Side-chain swaps in a minibinder against a DUF4279 protein

The target is a DUF4279 domain-containing protein from Paraburkholderia youngii.

Target sequence: MNVHQLAHASFSIAGDDLDPDVWTRYFGVSPDTAIVKGKRFLTPSGRLSSVPGRTGVWGVRSKAAVHSDSLEPHLRYLIDRLNLPRDDLRQLLADKGAQMRFFCYWDNERGDRVPDVPDDIRTMMEAMGGTVEIDEYR

Starting minibinder: MRRFFRRRGDYELWIEDGVLILRYRENGRVEEIELPIDADDVERIENFTNEELSEYLALYSWAFGIPFSDLKPFRLFFRR

Here is the predicted structure of the unmutated complex.
């Protein structure tokens, strides 16, 4: 379904020399985004970028699988899909020089919606050395 | 060669060889931020929904090692 949603989320790992295949094997999940440093990558429109990327990226999205205008269902889907938390993930990120985040789209045109990131998810991400970022549109 | 594309308020958008350049004045200084982009995408990005813009900027933030907060002026420039 190609209906615009008011919320969705993605999980991304990025690093200067990140090898996406390492993270595919680690999570056992095929990524929606796989960028290798120095290579052209697929833009959201499905076209190859005209400029090579400068970092490696591995990422998965919730929006094809979850249809909700609230963030929690999107984040819980990603957590279940990736089997988070993982005891060894913080160390693996440090060993690979990689950064991990949830990125949350939050449409709030009317100004009356509060992004519903659960506190336990924020705590889990901090414990593993990751971040939660919210891109809010008004 | 740098080509002027559009002005919105105190922001000027320029294009140079696959790079968007957003110029603005902050604290009495001229600031510029660059975003590598396909020249063909400039026309498309002006018509993006907020969802499309968010996805595009997030992808480019990670692909080029640019903190997403540094792209906020581009978001303000293009948002609907």
């Amino acid at each position: 379904m190609n209906v615009h949603q008011l919320a969705h989320a993605s999980f991304s790992i990025a690093g200067d020399d990140l090898d996406p295949d390492v993270w595919t094997r680690y999570f056992g999940v095929s990524p929606d985004t796989a960028i290798v440093k120095g290579k052209r990558f697929l833009t959201p429109s499905g076209r190859l970028s005209s400029v090579p990327g400068r970092t490696g990226v591995w990422g998965v999205r919730s929006k094809a699988a979850v249809h909700s205008d609230s963030l929690e269902p999107h984040l819980r889907y990603l957590i279940d899909r990736l089997n988070l938390p993982r005891d060894d993930l913080r160390q693996l990120l440090a060993d690979k020089g990689a950064q991990m985040r949830f990125f949350c789209y939050w449409d709030n045109e009317r100004g009356d919606r509060v992004p519903d990131v659960p506190d336990d998810i924020r705590t889990m991400m901090e414990a593993m050395g990751g971040t939660v970022e919210i891109d809010e549109y008004r | 060669m740098r080509r002027f594309f559009r002005r919105r308020g105190d922001y000027e958008l320029w294009i140079e060889d696959g790079v968007l350049i957003l110029r603005y004045r902050e604290n009495g200084r001229v600031e510029e931020i660059e975003l590598p982009i396909d020249a063909d995408d400039v026309e498309r990005i002006e018509n993006f929904t907020n969802e499309e813009l968010s996805e595009y900027l997030a992808l480019y933030s990670w692909a080029f090692g640019i903190p997403f907060s540094d792209l906020k002026p581009f978001r303000l420039f293009f948002r609907r």

All structures and outcomes here come from prediction rather than measurement, and real binding may differ.

The first mutant carries G18E, and its predicted grip on the target stays as it was. Gly18, in a binder loop, has no steady contact, and glutamate only grazes the target's Ser50 and Val51. The starting design remains the reference, the design each mutant is made from and compared with.

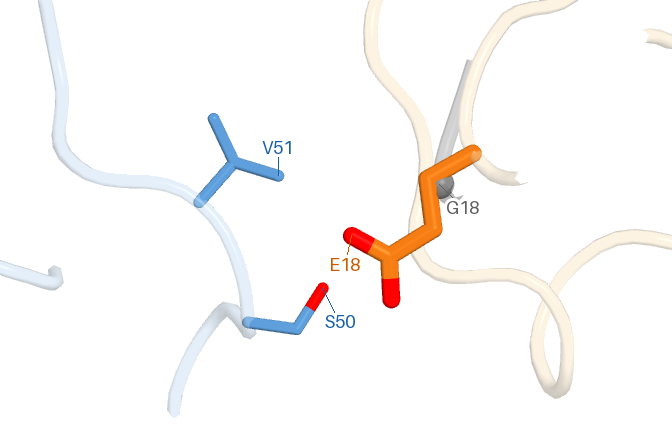
G18E beside target Ser50 and Val51, with the old side chain gray, the new one orange and target residues blue. Each close-up shows one of several predicted models, with close polar atoms joined by dashes; only those that persist from model to model count as bonds in the text.

Y56M is probably a neutral change. Tyr56, on the binder's second helix, rests against the target's Pro44, which methionine only brushes. The ring seems dispensable, but the reference stays.

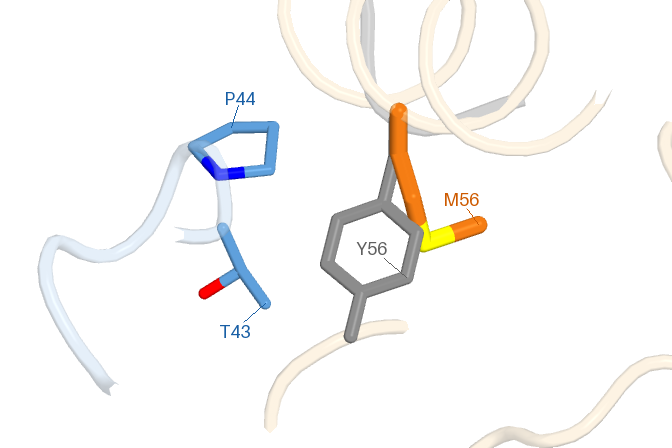
Y56M with target Thr43 and Pro44.

E51R is predicted to be very harmful to binding. Glu51, also on the second helix, hydrogen-bonds to the target's His8 and Gln5 backbone, lies against Tyr105 and forms a salt bridge with Lys63. With arginine, the model cannot place the binder reliably. A long, positive side chain beside Lys63 plausibly brings both crowding and repulsion.

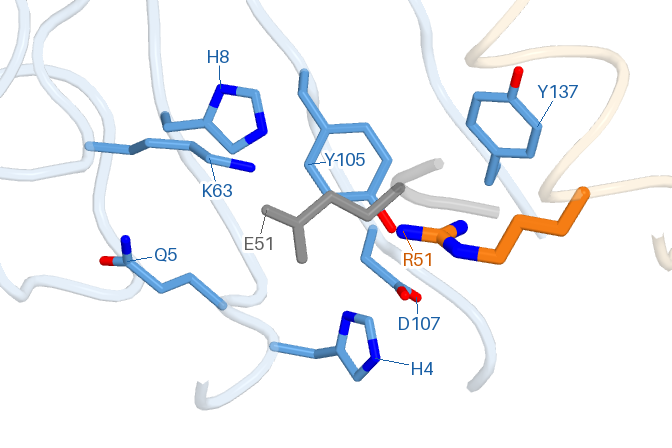
E51R, laid onto the earlier design's pose, with target residues including His8, Lys63 and Tyr105.

With A63G, modelled association is strongly disfavored relative to the reference. The binder's Ala63 touches the target's Phe41 and makes backbone hydrogen bonds with Arg54 and Thr55. Glycine loses these and only skims Thr55 and Val57. Its flexibility may unsettle the second helix where the two backbones meet.

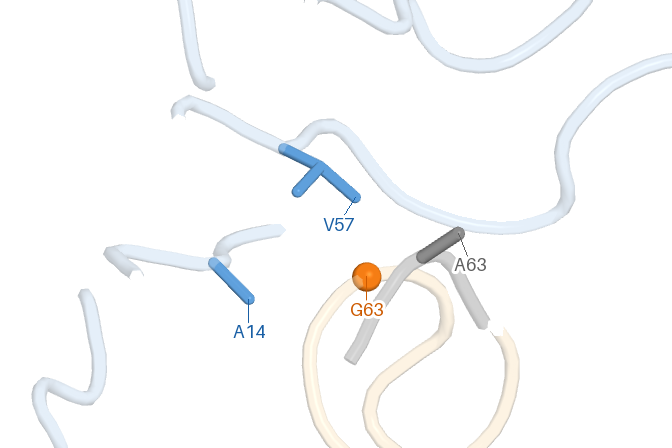
A63G with target Ala14 and Val57, the old binder laid onto the new pose.

For D41E, predicted binding is unchanged. Aspartate and glutamate at this site on the binder's first helix both form a salt bridge with the target's Arg47, so the extra length appears to add nothing. Asp41 stays.

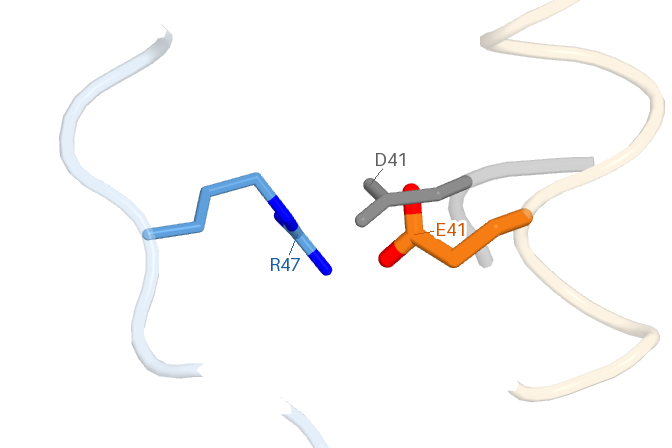
D41E with target Arg47.

The double swap S54P/F64M greatly loosens the predicted grip, leaving no dependable pose. In the reference, Ser54 hydrogen-bonds to the target's Asp135 and Tyr137, while Phe64 nestles against Phe41 and the loop from Val51 to Arg54. Proline could distort the second helix, and methionine lacks a flat ring, so either may be responsible.

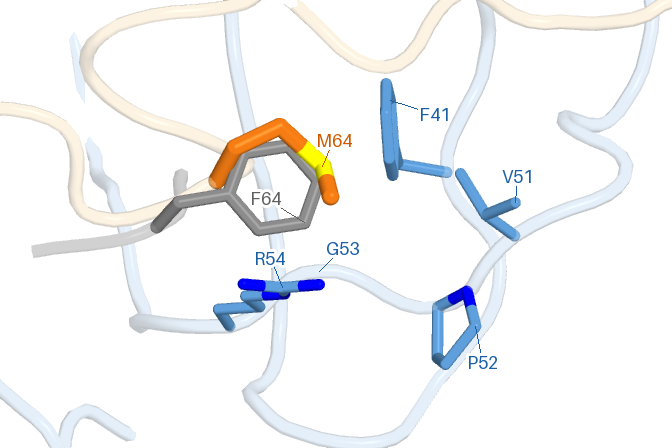
F64M with target Phe41 and the loop from Val51 to Arg54.

R44I/Y56F probably makes a better binder. Arg44, on the binder's first helix, holds its positive charge close to the target's Arg47, and isoleucine keeps the contact without that charge. Phe56 meets the target's Pro44 as tyrosine did. Relief of repulsion is a plausible explanation, although neither swap is tried alone. This mutant becomes the reference.

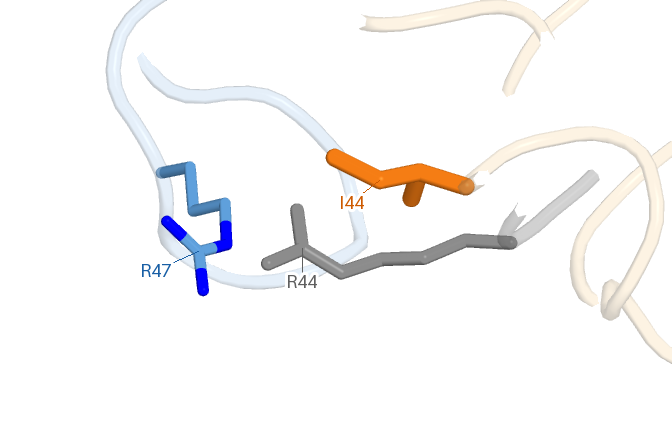
R44I with target Arg47.

R79K is computed to be inconsequential for binding. Near the binder's C-terminus, lysine keeps arginine's contact with the target's Tyr137 but drops a hydrogen bond to the Arg138 backbone. That bond seems to matter little, and the swap is not kept.

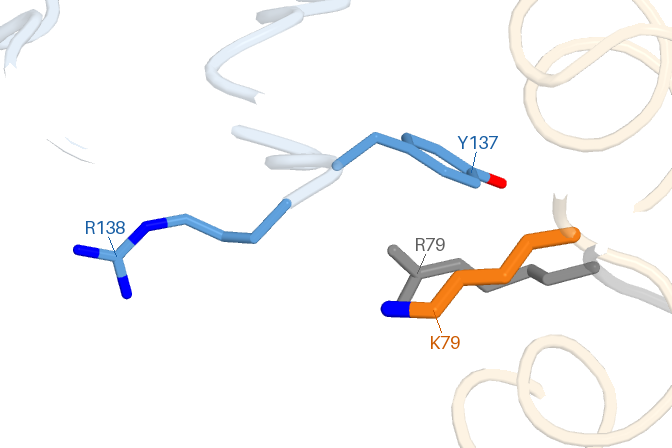
R79K with target Tyr137 and Arg138.

For the R75Y mutant, predicted association is much less favorable than for the reference. Arg75, on the binder's third helix, forms a salt bridge with the target's Asp135, hydrogen-bonds to the Glu136 backbone and touches Tyr137. Tyrosine keeps only the Tyr137 contact, and the binder's Asn50 and Glu51 also lose contacts. This acidic stretch of the target appears to want a positive partner.

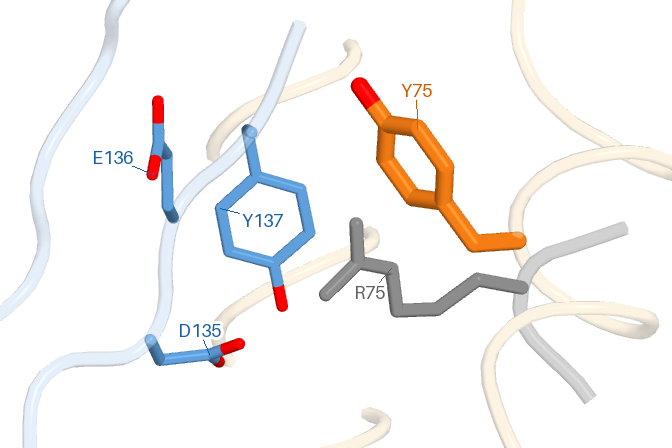
R75Y with target Asp135, Glu136 and Tyr137.

Under D41L/Y60F, predicted binding weakens sharply. The binder's Asp41 only grazes the target's Ser50 in the current reference, whereas leucine leans on Arg47. On the second helix, Tyr60 lies against the target's Phe41 and Thr43, but phenylalanine keeps just a faint touch on Thr43. The binder's Phe64 also slips from Pro52 and Gly53. The missing hydroxyl, the missing charge or both could be the cause.

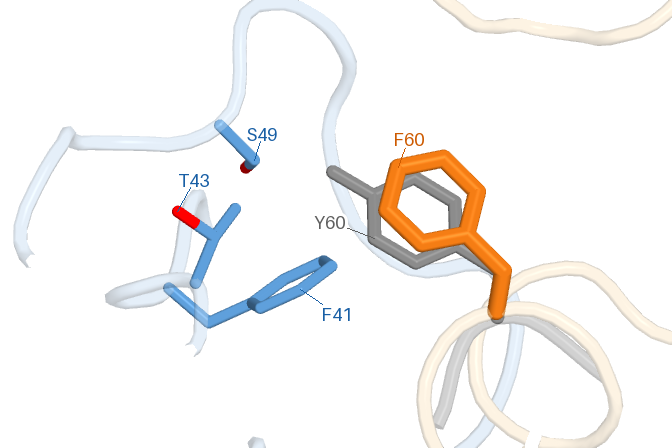
Y60F with target Phe41, Thr43 and Ser49.

Altering the binder by N50M/Y60N leaves its expected grip far looser, and no trustworthy pose emerges. Asn50, on the second helix, had rested on the target's Tyr137, and Tyr60 on Phe41 and Thr43. Methionine may fit poorly, and a small amide is unlikely to replace an aromatic ring, but the effects cannot be separated.

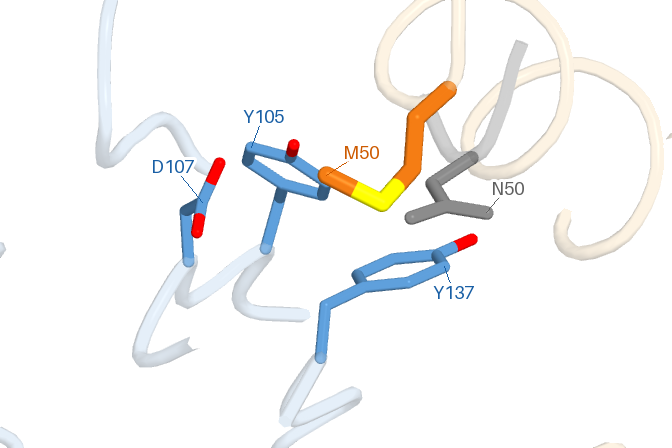
N50M with target Tyr105, Asp107 and Tyr137.

F56Q/L59P probably makes a much worse binder, with its placement left uncertain. In the reference, Phe56 and Leu59 both contact the target's Pro44, and Leu59 also reaches Ile35 and Phe41. Proline in mid-helix is the likelier culprit, since methionine is tolerated at binder position 56, though polar glutamine may contribute.

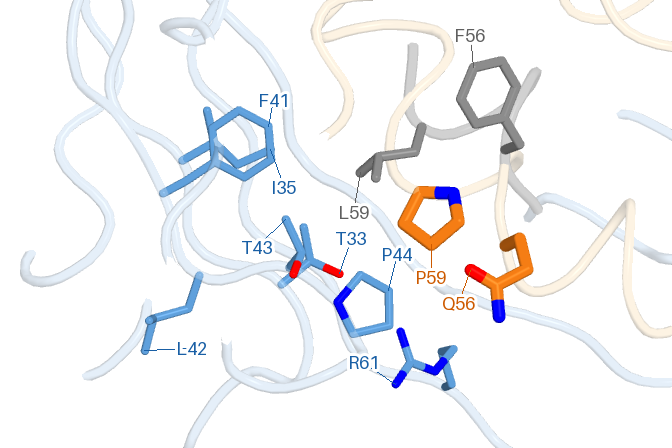
F56Q/L59P with target residues including Ile35, Phe41 and Pro44.

N50G is predicted to harm binding. Unlike Asn50, glycine makes only glancing contact with the target's Tyr137. The binder's Ser54 loses its hold on that tyrosine too, and Arg75 loses its bond to the Glu136 backbone. A new salt bridge from binder Asp38 to target Arg47 does not appear to compensate. Asn50 may help seat its neighbors.

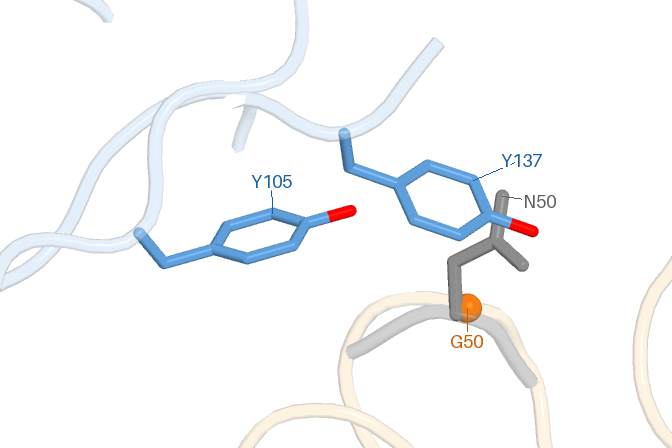
N50G with target Tyr105 and Tyr137.

With A58S/F64W, computed association falls far below that of the reference. Ser58, on the second helix, keeps alanine's contacts with the target's Arg101 and Phe103. Trp64 gives up phenylalanine's fit against Phe41 and the nearby loop, merely brushing Arg54, and the binder's Ala63 loses a backbone bond to Thr55. This suggests that tryptophan is too bulky, although the swap is not isolated.

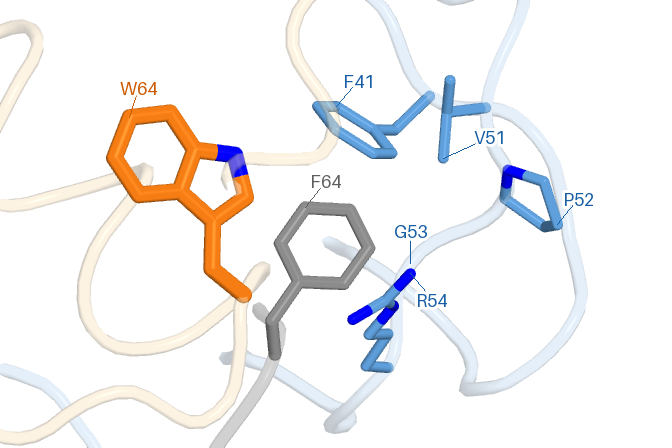
F64W with target Phe41 and the loop from Val51 to Arg54.

For L53Y/A58V, predicted binding is greatly weakened. On the second helix, Tyr53 meets the target's Tyr137 more fully than leucine did. Val58 still touches Phe103 but loses alanine's backbone hydrogen bond to Arg101, and the binder's Trp62 parts from Gln99. Branched valine may crowd the helix against the target's sheet, though the tyrosine could also be at fault.

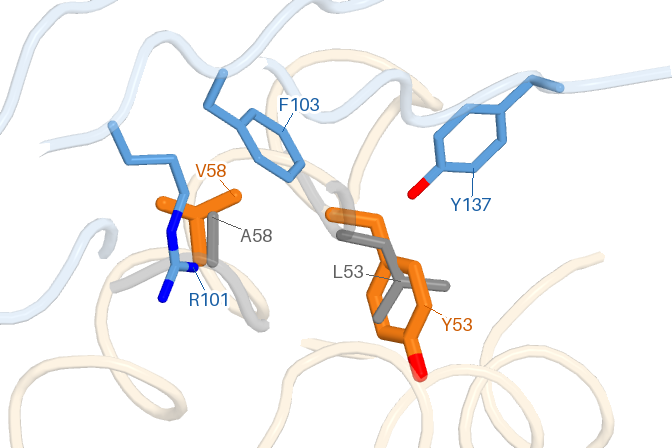
L53Y/A58V with target Arg101, Phe103 and Tyr137.

The swap E51S tightens the predicted grip. The binder's Ser51 retains the hydrogen bond to the target's His8 and the contact with Tyr105, and replaces the salt bridge to Lys63 with a hydrogen bond. Taken with E51R, this suggests that the site suits a small polar group and needs no negative charge. This mutant is the new reference.

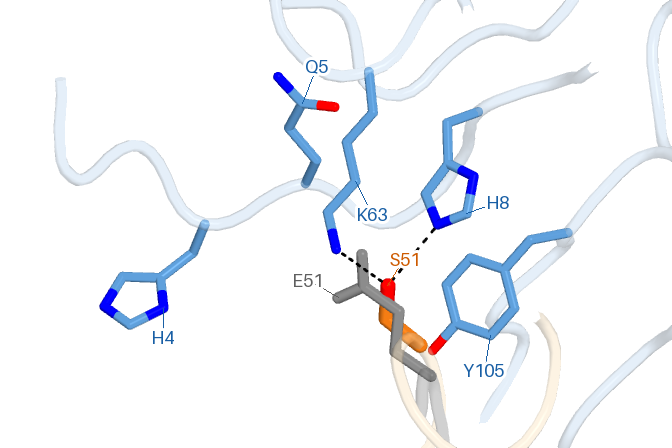
E51S with target residues including His8, Lys63 and Tyr105.

I37T probably makes a far worse binder. Ile37, in a binder loop, hardly reaches the target's Ser50, and threonine has no steady contact. Elsewhere, the binder's Ala63 loses a bond to Thr55 and Phe64 leaves Pro52. The direct contacts do not explain so large a drop, and isoleucine may instead support the binder's own fold.

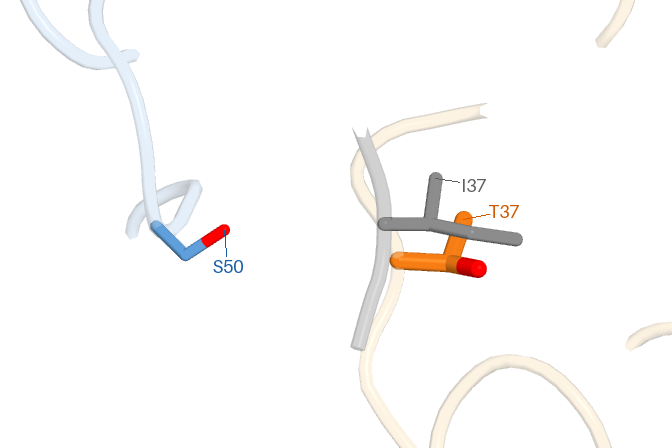
I37T with target Ser50.

The best design overall carries R44I/E51S/Y56F. It is predicted to bind better than the start, with a confidently modelled interface.

Final minibinder: MRRFFRRRGDYELWIEDGVLILRYRENGRVEEIELPIDADDVEIIENFTNSELSEFLALYSWAFGIPFSDLKPFRLFFRR

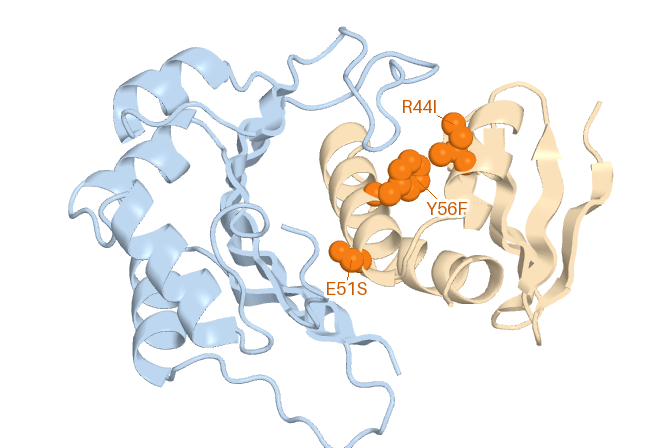
The final complex, with the target pale blue, the binder pale orange and side chains that differ from the start as orange spheres.

For this target, the predictions favor an intact second helix carrying most of the interface. Binder Leu59, Tyr60, Ala63 and Phe64 gather around the target's Phe41, while Ala58 and Trp62 sit against its sheet. Alanine is favored at 63. The evidence for keeping 58, 59, 60 and 64 comes only from paired swaps, and Trp62 is untested. Position 56 accepts tyrosine, phenylalanine or methionine.

Toward the target's His8, Lys63 and Tyr137, the predictions favor small polar groups at binder positions 50, 51 and 54, with Arg75 facing the target's Asp135. Beside the target's Arg47, they accept either acidic residue at binder position 41 and appear to prefer an uncharged one at 44. They argue against arginine at 51, tyrosine at 75, glycine at 50 or 63, threonine at 37 and, probably, proline within the second helix.